Designing a minibinder for heat shock factor-binding protein 1

The target is heat shock factor-binding protein 1 isoform X1, from Condylostylus longicornis.

Target sequence: MTDLKSEIGDSDLEQNYSLTSNNPDPKNMQELTIYSNNNLQVQNLLQNVQDKFQSMSDQIISRIDDMGTRIDDLEKSIADLMNQAGVEGPEK

Starting binder: NLIKDQINQLLTAYKKTVKRVKDFEKDVDRRLKKIIDAGNDSDDVGSKIIFAVKLAEAADVLDELDDLKAEMGDDIDEMKAEIKKLKAQLN

Computed backbone of the complex, before any changes:
Amino acid sequence: MTDLKSEIGDSDLEQNYSLTSNNPDPKNMQELTIYSNNNLQVQNLLQNVQDKFQSMSDQIISRIDDMGTRIDDLEKSIADLMNQAGVEGPEK
Amino acid sequence: NLIKDQINQLLTAYKKTVKRVKDFEKDVDRRLKKIIDAGNDSDDVGSKIIFAVKLAEAADVLDELDDLKAEMGDDIDEMKAEIKKLKAQLN
């Protein structure tokens, strides 16, 4: 199988638009192929952004849960102190 | 009498810390819901480009969360140190 990278490079930077759409001109087909590849790259980028957002959302949730755990631990320490001092425990 | 006053000051600092975290959680929920709703409302390319721009908002939330976590961590450590000091005074 021929390697894909050598064949398209020549046309990517020298592209000229053709306004004729009714002729199956090889130049028009090359331009359509480049246009389709660019659309796929944009769609892949958007999918990567979606995946990155999901990862960031998971990190945000996990870090907030960690802070909640530290706050709960502190609440228990305050309750122990108040019990040792004979004072009412903390309110939520 | 002095111990009770110090415990009340500790409870005030604790409640302030809890409120900051709760307010931040509400703000995060609101901001993330806006981003999710924008992505769910449309599947066209225009909507996905808008969603990509809103990804920077999620990064800002993470930065703000890191700052909050550092500040609250310092405050929690100070409160734990005060608790240890007060427990020693009760002995």

All structures and binding outcomes here are computed predictions, not measurements.

1. What does I35V/L62M/L65F do across the binder's two helices? Prediction: affinity falls. Originally, I35 rests on target F53, L62 on target M56 and I60, and L65 on target I60, R63 and I64. The variant has no reliable pose, so the cause is unclear, and the starting design stays.

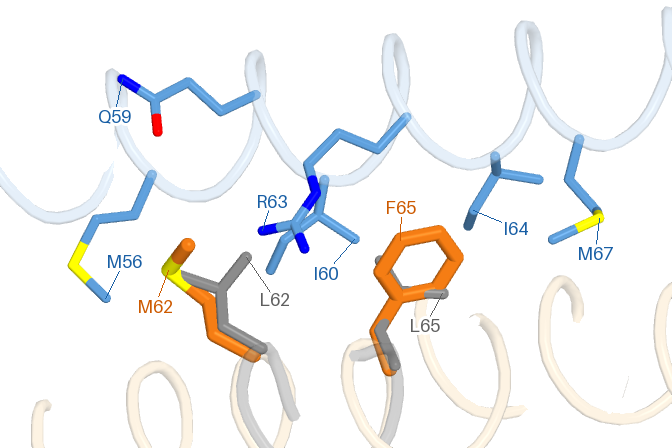
L62M and L65F near target M56, I60 and I64, with old side chains gray, new ones orange and target residues blue. These views use one predicted model apiece and draw its polar contacts as dashes; only those that persist from model to model count as bonds in the text.

2. How does V21W/I83L/K87Y fare? Prediction: it ranks worse. V21 in helix 1 meets target I71, while I83 and K87 in helix 2 share target L81. Two new aromatic rings might crowd these sites, but the model cannot place the variant with confidence.

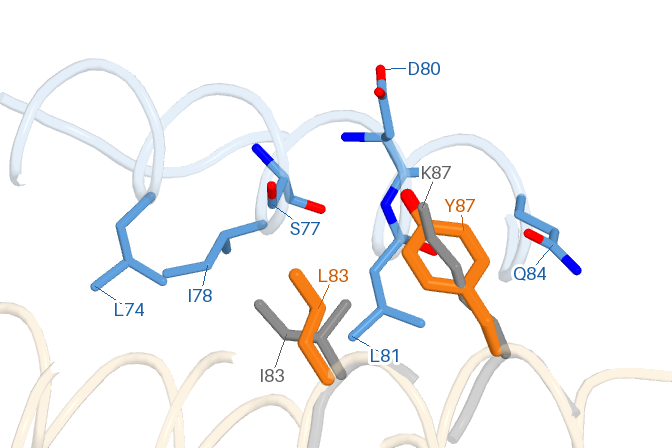
K87Y and I83L, overlaid on the earlier pose near target S77, D80 and L81.

3. What comes of A52V/A58M in helix 2? Prediction: affinity holds about level. V52 reaches target V49, which alanine did not steadily touch, and M58 adds target S57 to its contacts with F53 and M56. The larger side chains seem to fit without helping, so neither is kept.

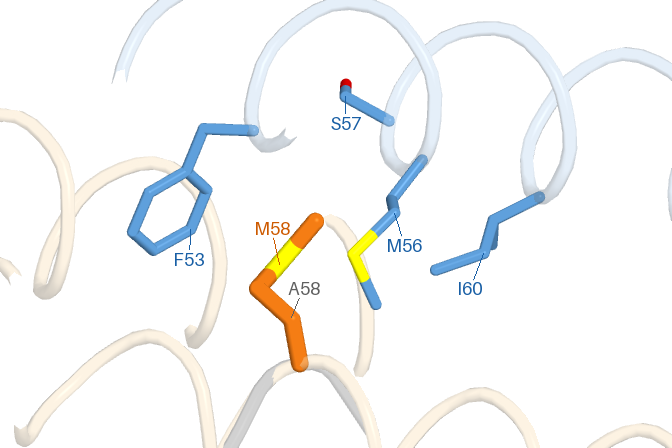
A58M beside target F53, M56 and S57, with the old binder overlaid on the new pose.

4. And A59I/L65K, also in helix 2? Prediction: the pair destabilizes the complex. A59 only grazes target M56, whereas L65 lies against target I60, R63 and I64. Lysine could bring an unwelcome positive charge near that arginine, though no dependable pose emerges to check this.

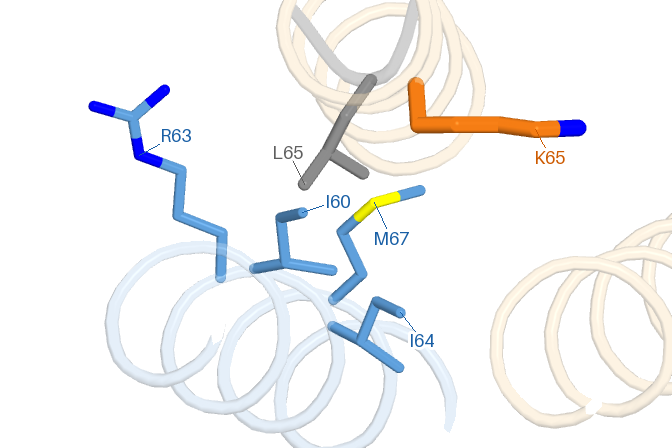
L65K, overlaid on the earlier pose near target I60, R63 and I64.

5. What happens with F51W/L68M/L90F, spread along helix 2? Prediction: affinity falls sharply. The original side chains cover target V49, M67 and the Q84/A85 pair, respectively. All three replacements remain hydrophobic, so shape may be the problem, but the uncertain pose singles out none of them.

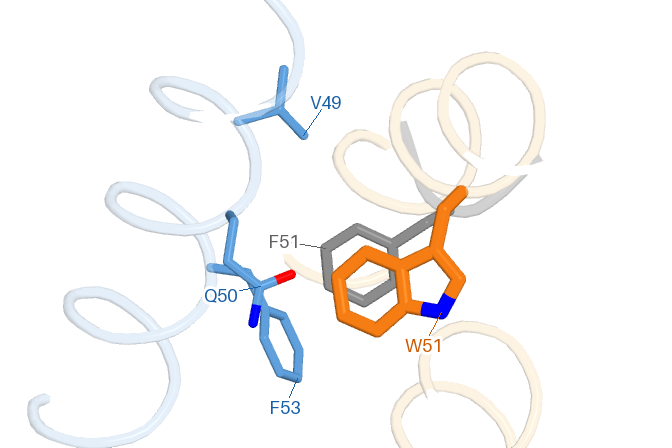
F51W, overlaid on the earlier pose near target V49, Q50 and F53.

6. Where does L10F/V45A/K87R land? Prediction: it ranks worse than the starting design. L10 in helix 1 touches target I78, K87 lies against target D80 and L81, and V45 has no steady partner. With no trustworthy pose for the variant, contacts cannot explain the drop.

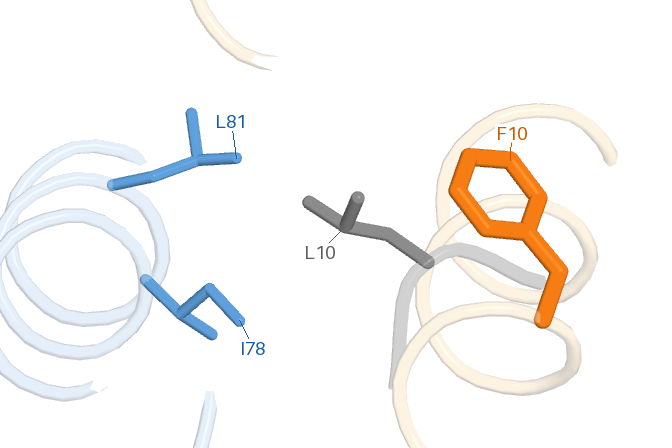
L10F, overlaid on the earlier pose near target I78 and L81.

7. What is the effect of L11Y/E57D/M72V? Prediction: affinity rises, and all three replacements carry forward. Y11 in helix 1 keeps leucine's partners, target M82 and P90, which may suit a flat ring. In helix 2, V72 still meets target M67, and position 57 stays off the interface. Elsewhere, binder K4 gains target V87 and binder K87 forms a salt bridge with target D80. No single replacement can take the credit.

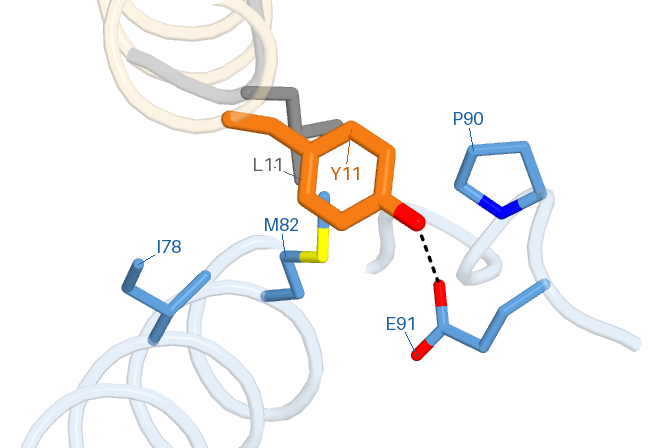
L11Y beside target M82 and P90.

8. How does Y11K/F51N/D77N compare with the best design so far? Prediction: it ranks worse and is dropped. K11 holds target M82 but loses P90. F51, which had come to lie on target Q50 and F53, becomes an asparagine that only brushes V49 and Q50. Neutral N77 gives up the salt bridge to target R70. Losing two rings and a charge pair plausibly outweighs the contacts gained elsewhere.

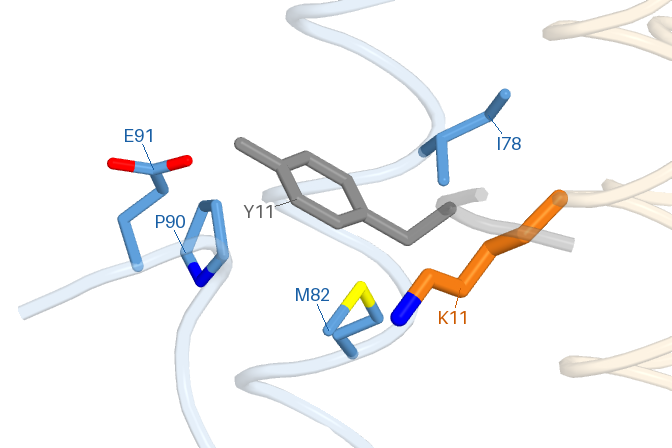
Y11K beside target M82 and P90.

9. What about I36E/I83V, one in each helix? Prediction: the pair stabilizes the complex and is kept. E36 still leans on target F53, perhaps through the nonpolar stem of its side chain. The shorter V83 retains target S77 and L81 but releases I78. Binder L10 now touches that I78, and binder L32 gains target I60, suggesting that the helices settle a little differently.

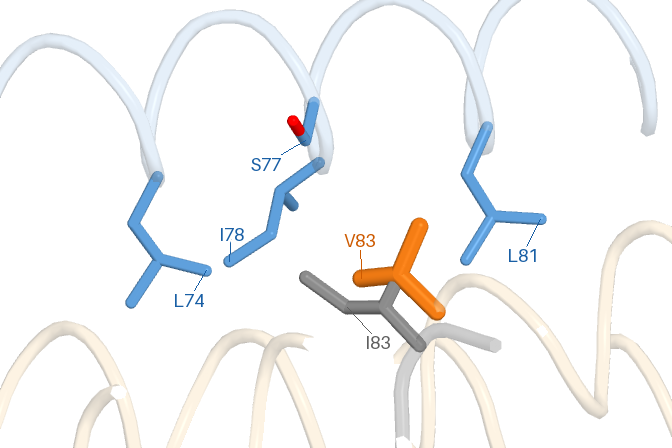
I83V beside target S77, I78 and L81.

10. What follows from D43S/L65A/Q89L? Prediction: affinity rises, making this the best design so far. Position 43 in the loop and position 89 in helix 2 have no steady target contact before or after. A65 keeps target R63 but lets go of I60. Binder L62 loses target M56, yet in helix 1, V21, F24 and V28 gain target M67, I64 and I60, respectively. A small residue at 65 may let that helix approach, which would fit the poorer results with phenylalanine and lysine, though none was tested alone.

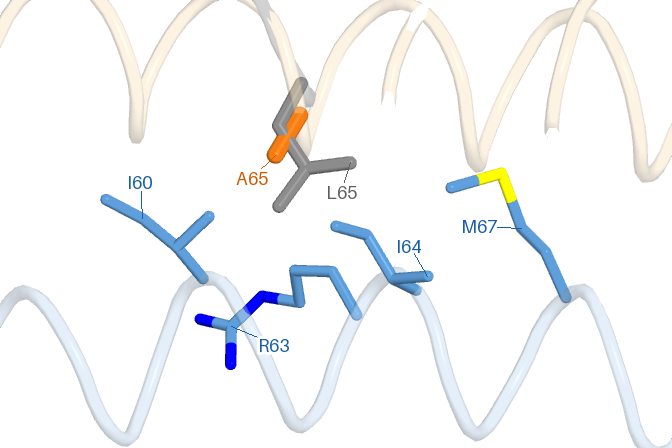
L65A beside target I60, R63 and I64.

11. How do three valines, T17V/E36V/G73V, perform? Prediction: the ranking barely moves, and they are set aside. V17 and V73 turn glancing contacts with target I71 and R70 into firmer ones, while V36 stays on target F53. However, binder L32 loses target S57, and binder D77 loses its salt bridge to target R70, although binder K80 no longer sits near that like charge. Gains and losses may cancel.

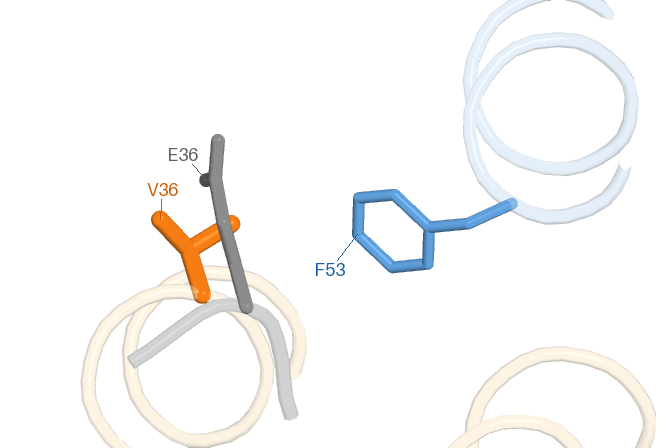
E36V beside target F53.

12. What does E36V/K87S/L90F bring? Prediction: affinity is essentially unchanged, so none is adopted. V36 again meets target F53. S87 trades a salt bridge with target D80 and contact with L81 for a hydrogen bond to Q84. F90 adds target L81 to Q84 and A85, possibly compensating, while binder L32 loses target S57 and I60.

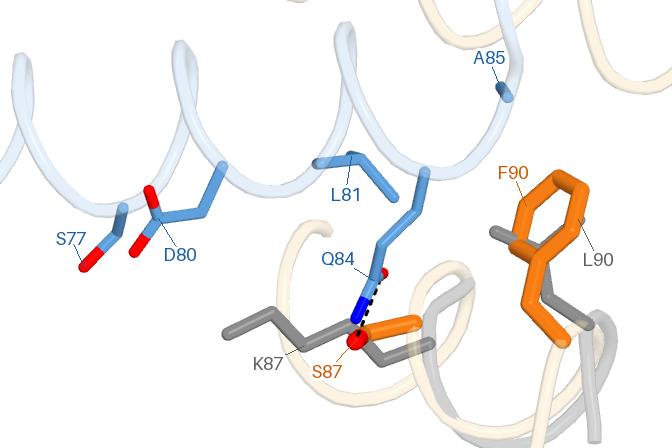
L90F and K87S beside target D80, L81, Q84 and A85.

13. And A59W/L62M, midway along helix 2? Prediction: the complex is about as stable as before. W59 rests on target M56, which alanine only skimmed, and flexible M62 adds target M56 and R63 to Q59 and I60. There appears to be room for both, but the extra contact brings no clear gain and neither is kept.

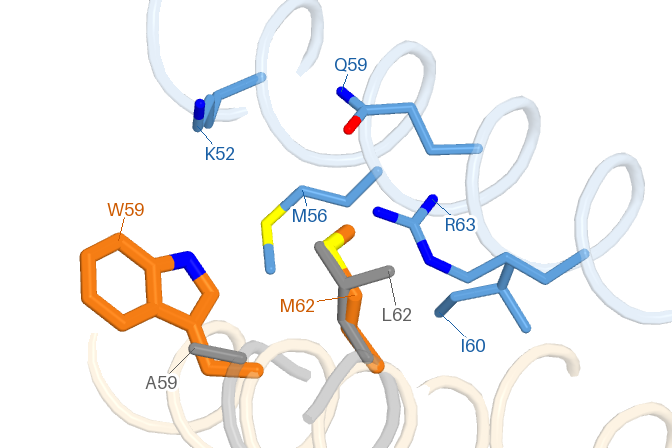
L62M and A59W beside target M56, Q59, I60 and R63.

14. How does I7F/V21Y/D66W turn out? Prediction: it ranks far worse. In the best design so far, I7 meets target L81, V21 sits against target M67 and I71, and D66 pairs with target R63. No convincing pose is found. Tryptophan cannot make that salt bridge, and this second setback involving a ring at 21 hints at limited space there.

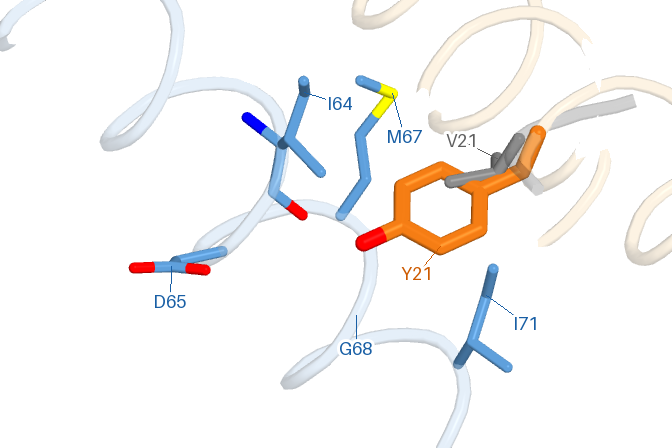
V21Y, overlaid on the earlier pose near target I64, M67 and I71.

15. What results from A58F/D77S/K80W in helix 2? Prediction: affinity drops steeply. F58 adds target I60 to F53 and M56, and W80 spreads over target D73, L74 and S77. But W80 forfeits lysine's salt bridge to target D73, and S77 forfeits aspartate's to target R70. Binder L32, F51 and L55 also lose contacts. The missing charge pairs and disturbed packing probably outweigh the added surface.

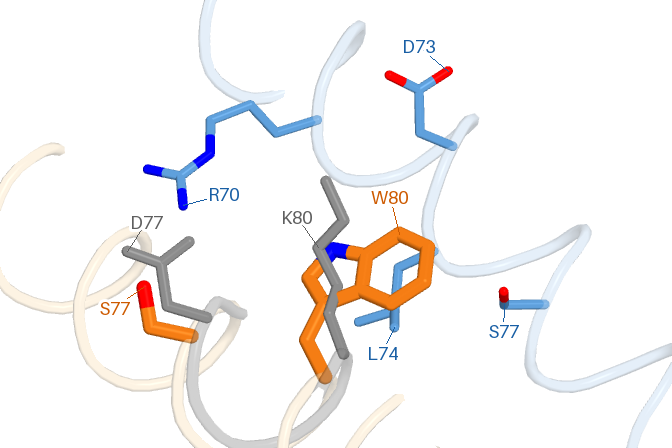
K80W and D77S beside target R70, D73, L74 and S77.

16. What do three methionines, F24M/F51M/L55M, change? Prediction: they destabilize the complex. M24 loses target I64. M51 loses target F53 and scarcely reaches V49, while M55 keeps target V49, K52 and M56 but also loses F53. Methionine is hydrophobic, yet its flexible chain seems a poor match for the shapes it replaces here.

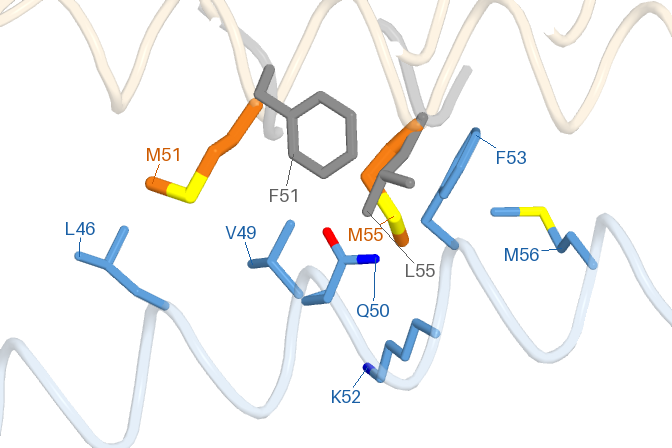
L55M and F51M beside target V49, K52, F53 and M56.

The best design overall comes from round 10. It carries L11Y/I36E/D43S/E57D/L65A/M72V/I83V/Q89L and ranks far better than the start, with a confidently predicted interface.

Final binder: NLIKDQINQLYTAYKKTVKRVKDFEKDVDRRLKKIEDAGNDSSDVGSKIIFAVKLADAADVLDEADDLKAEVGDDIDEMKAEVKKLKALLN

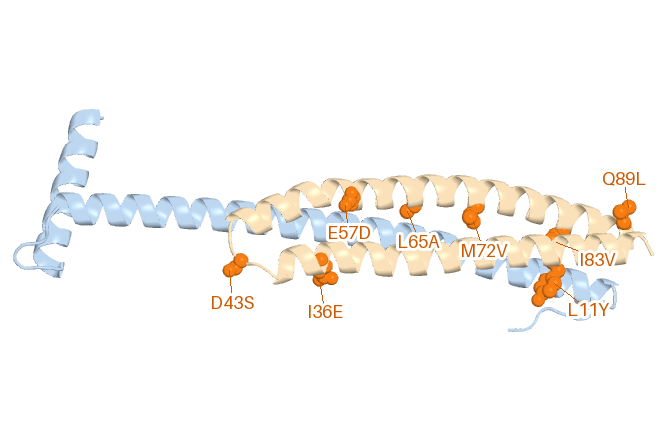
The final complex, with the target pale blue, the binder pale orange and side chains that differ from the start as orange spheres.

The predictions favor two binder helices covering the target's long hydrophobic stripe. Phenylalanine at 51 and leucine at 55 suit target V49 and F53. V21, F24, V28 and L32 line target I60, I64, M67 and I71, with a small alanine at 65 across from them. Farther along, Y14 and V83 cover target L74, I78 and L81, and tyrosine at 11 meets target M82 and P90.

Beside the stripe, the favored design pairs binder D66, K69, D77, K80 and K87 with target R63, D66, R70, D73 and D80, respectively. Not every pair looks essential, since variants lacking the bridge at 77 or 87 can rank level. Position 36 accepts glutamate or valine, and 59 and 62 tolerate other hydrophobic side chains.

Because replacements came in groups, the cautions are inferences. The predictions lean against rings at 21, large residues at 65, replacing F51, and removing the charges at 77 and 80 together. Extra bulk and contact do not reliably raise predicted affinity.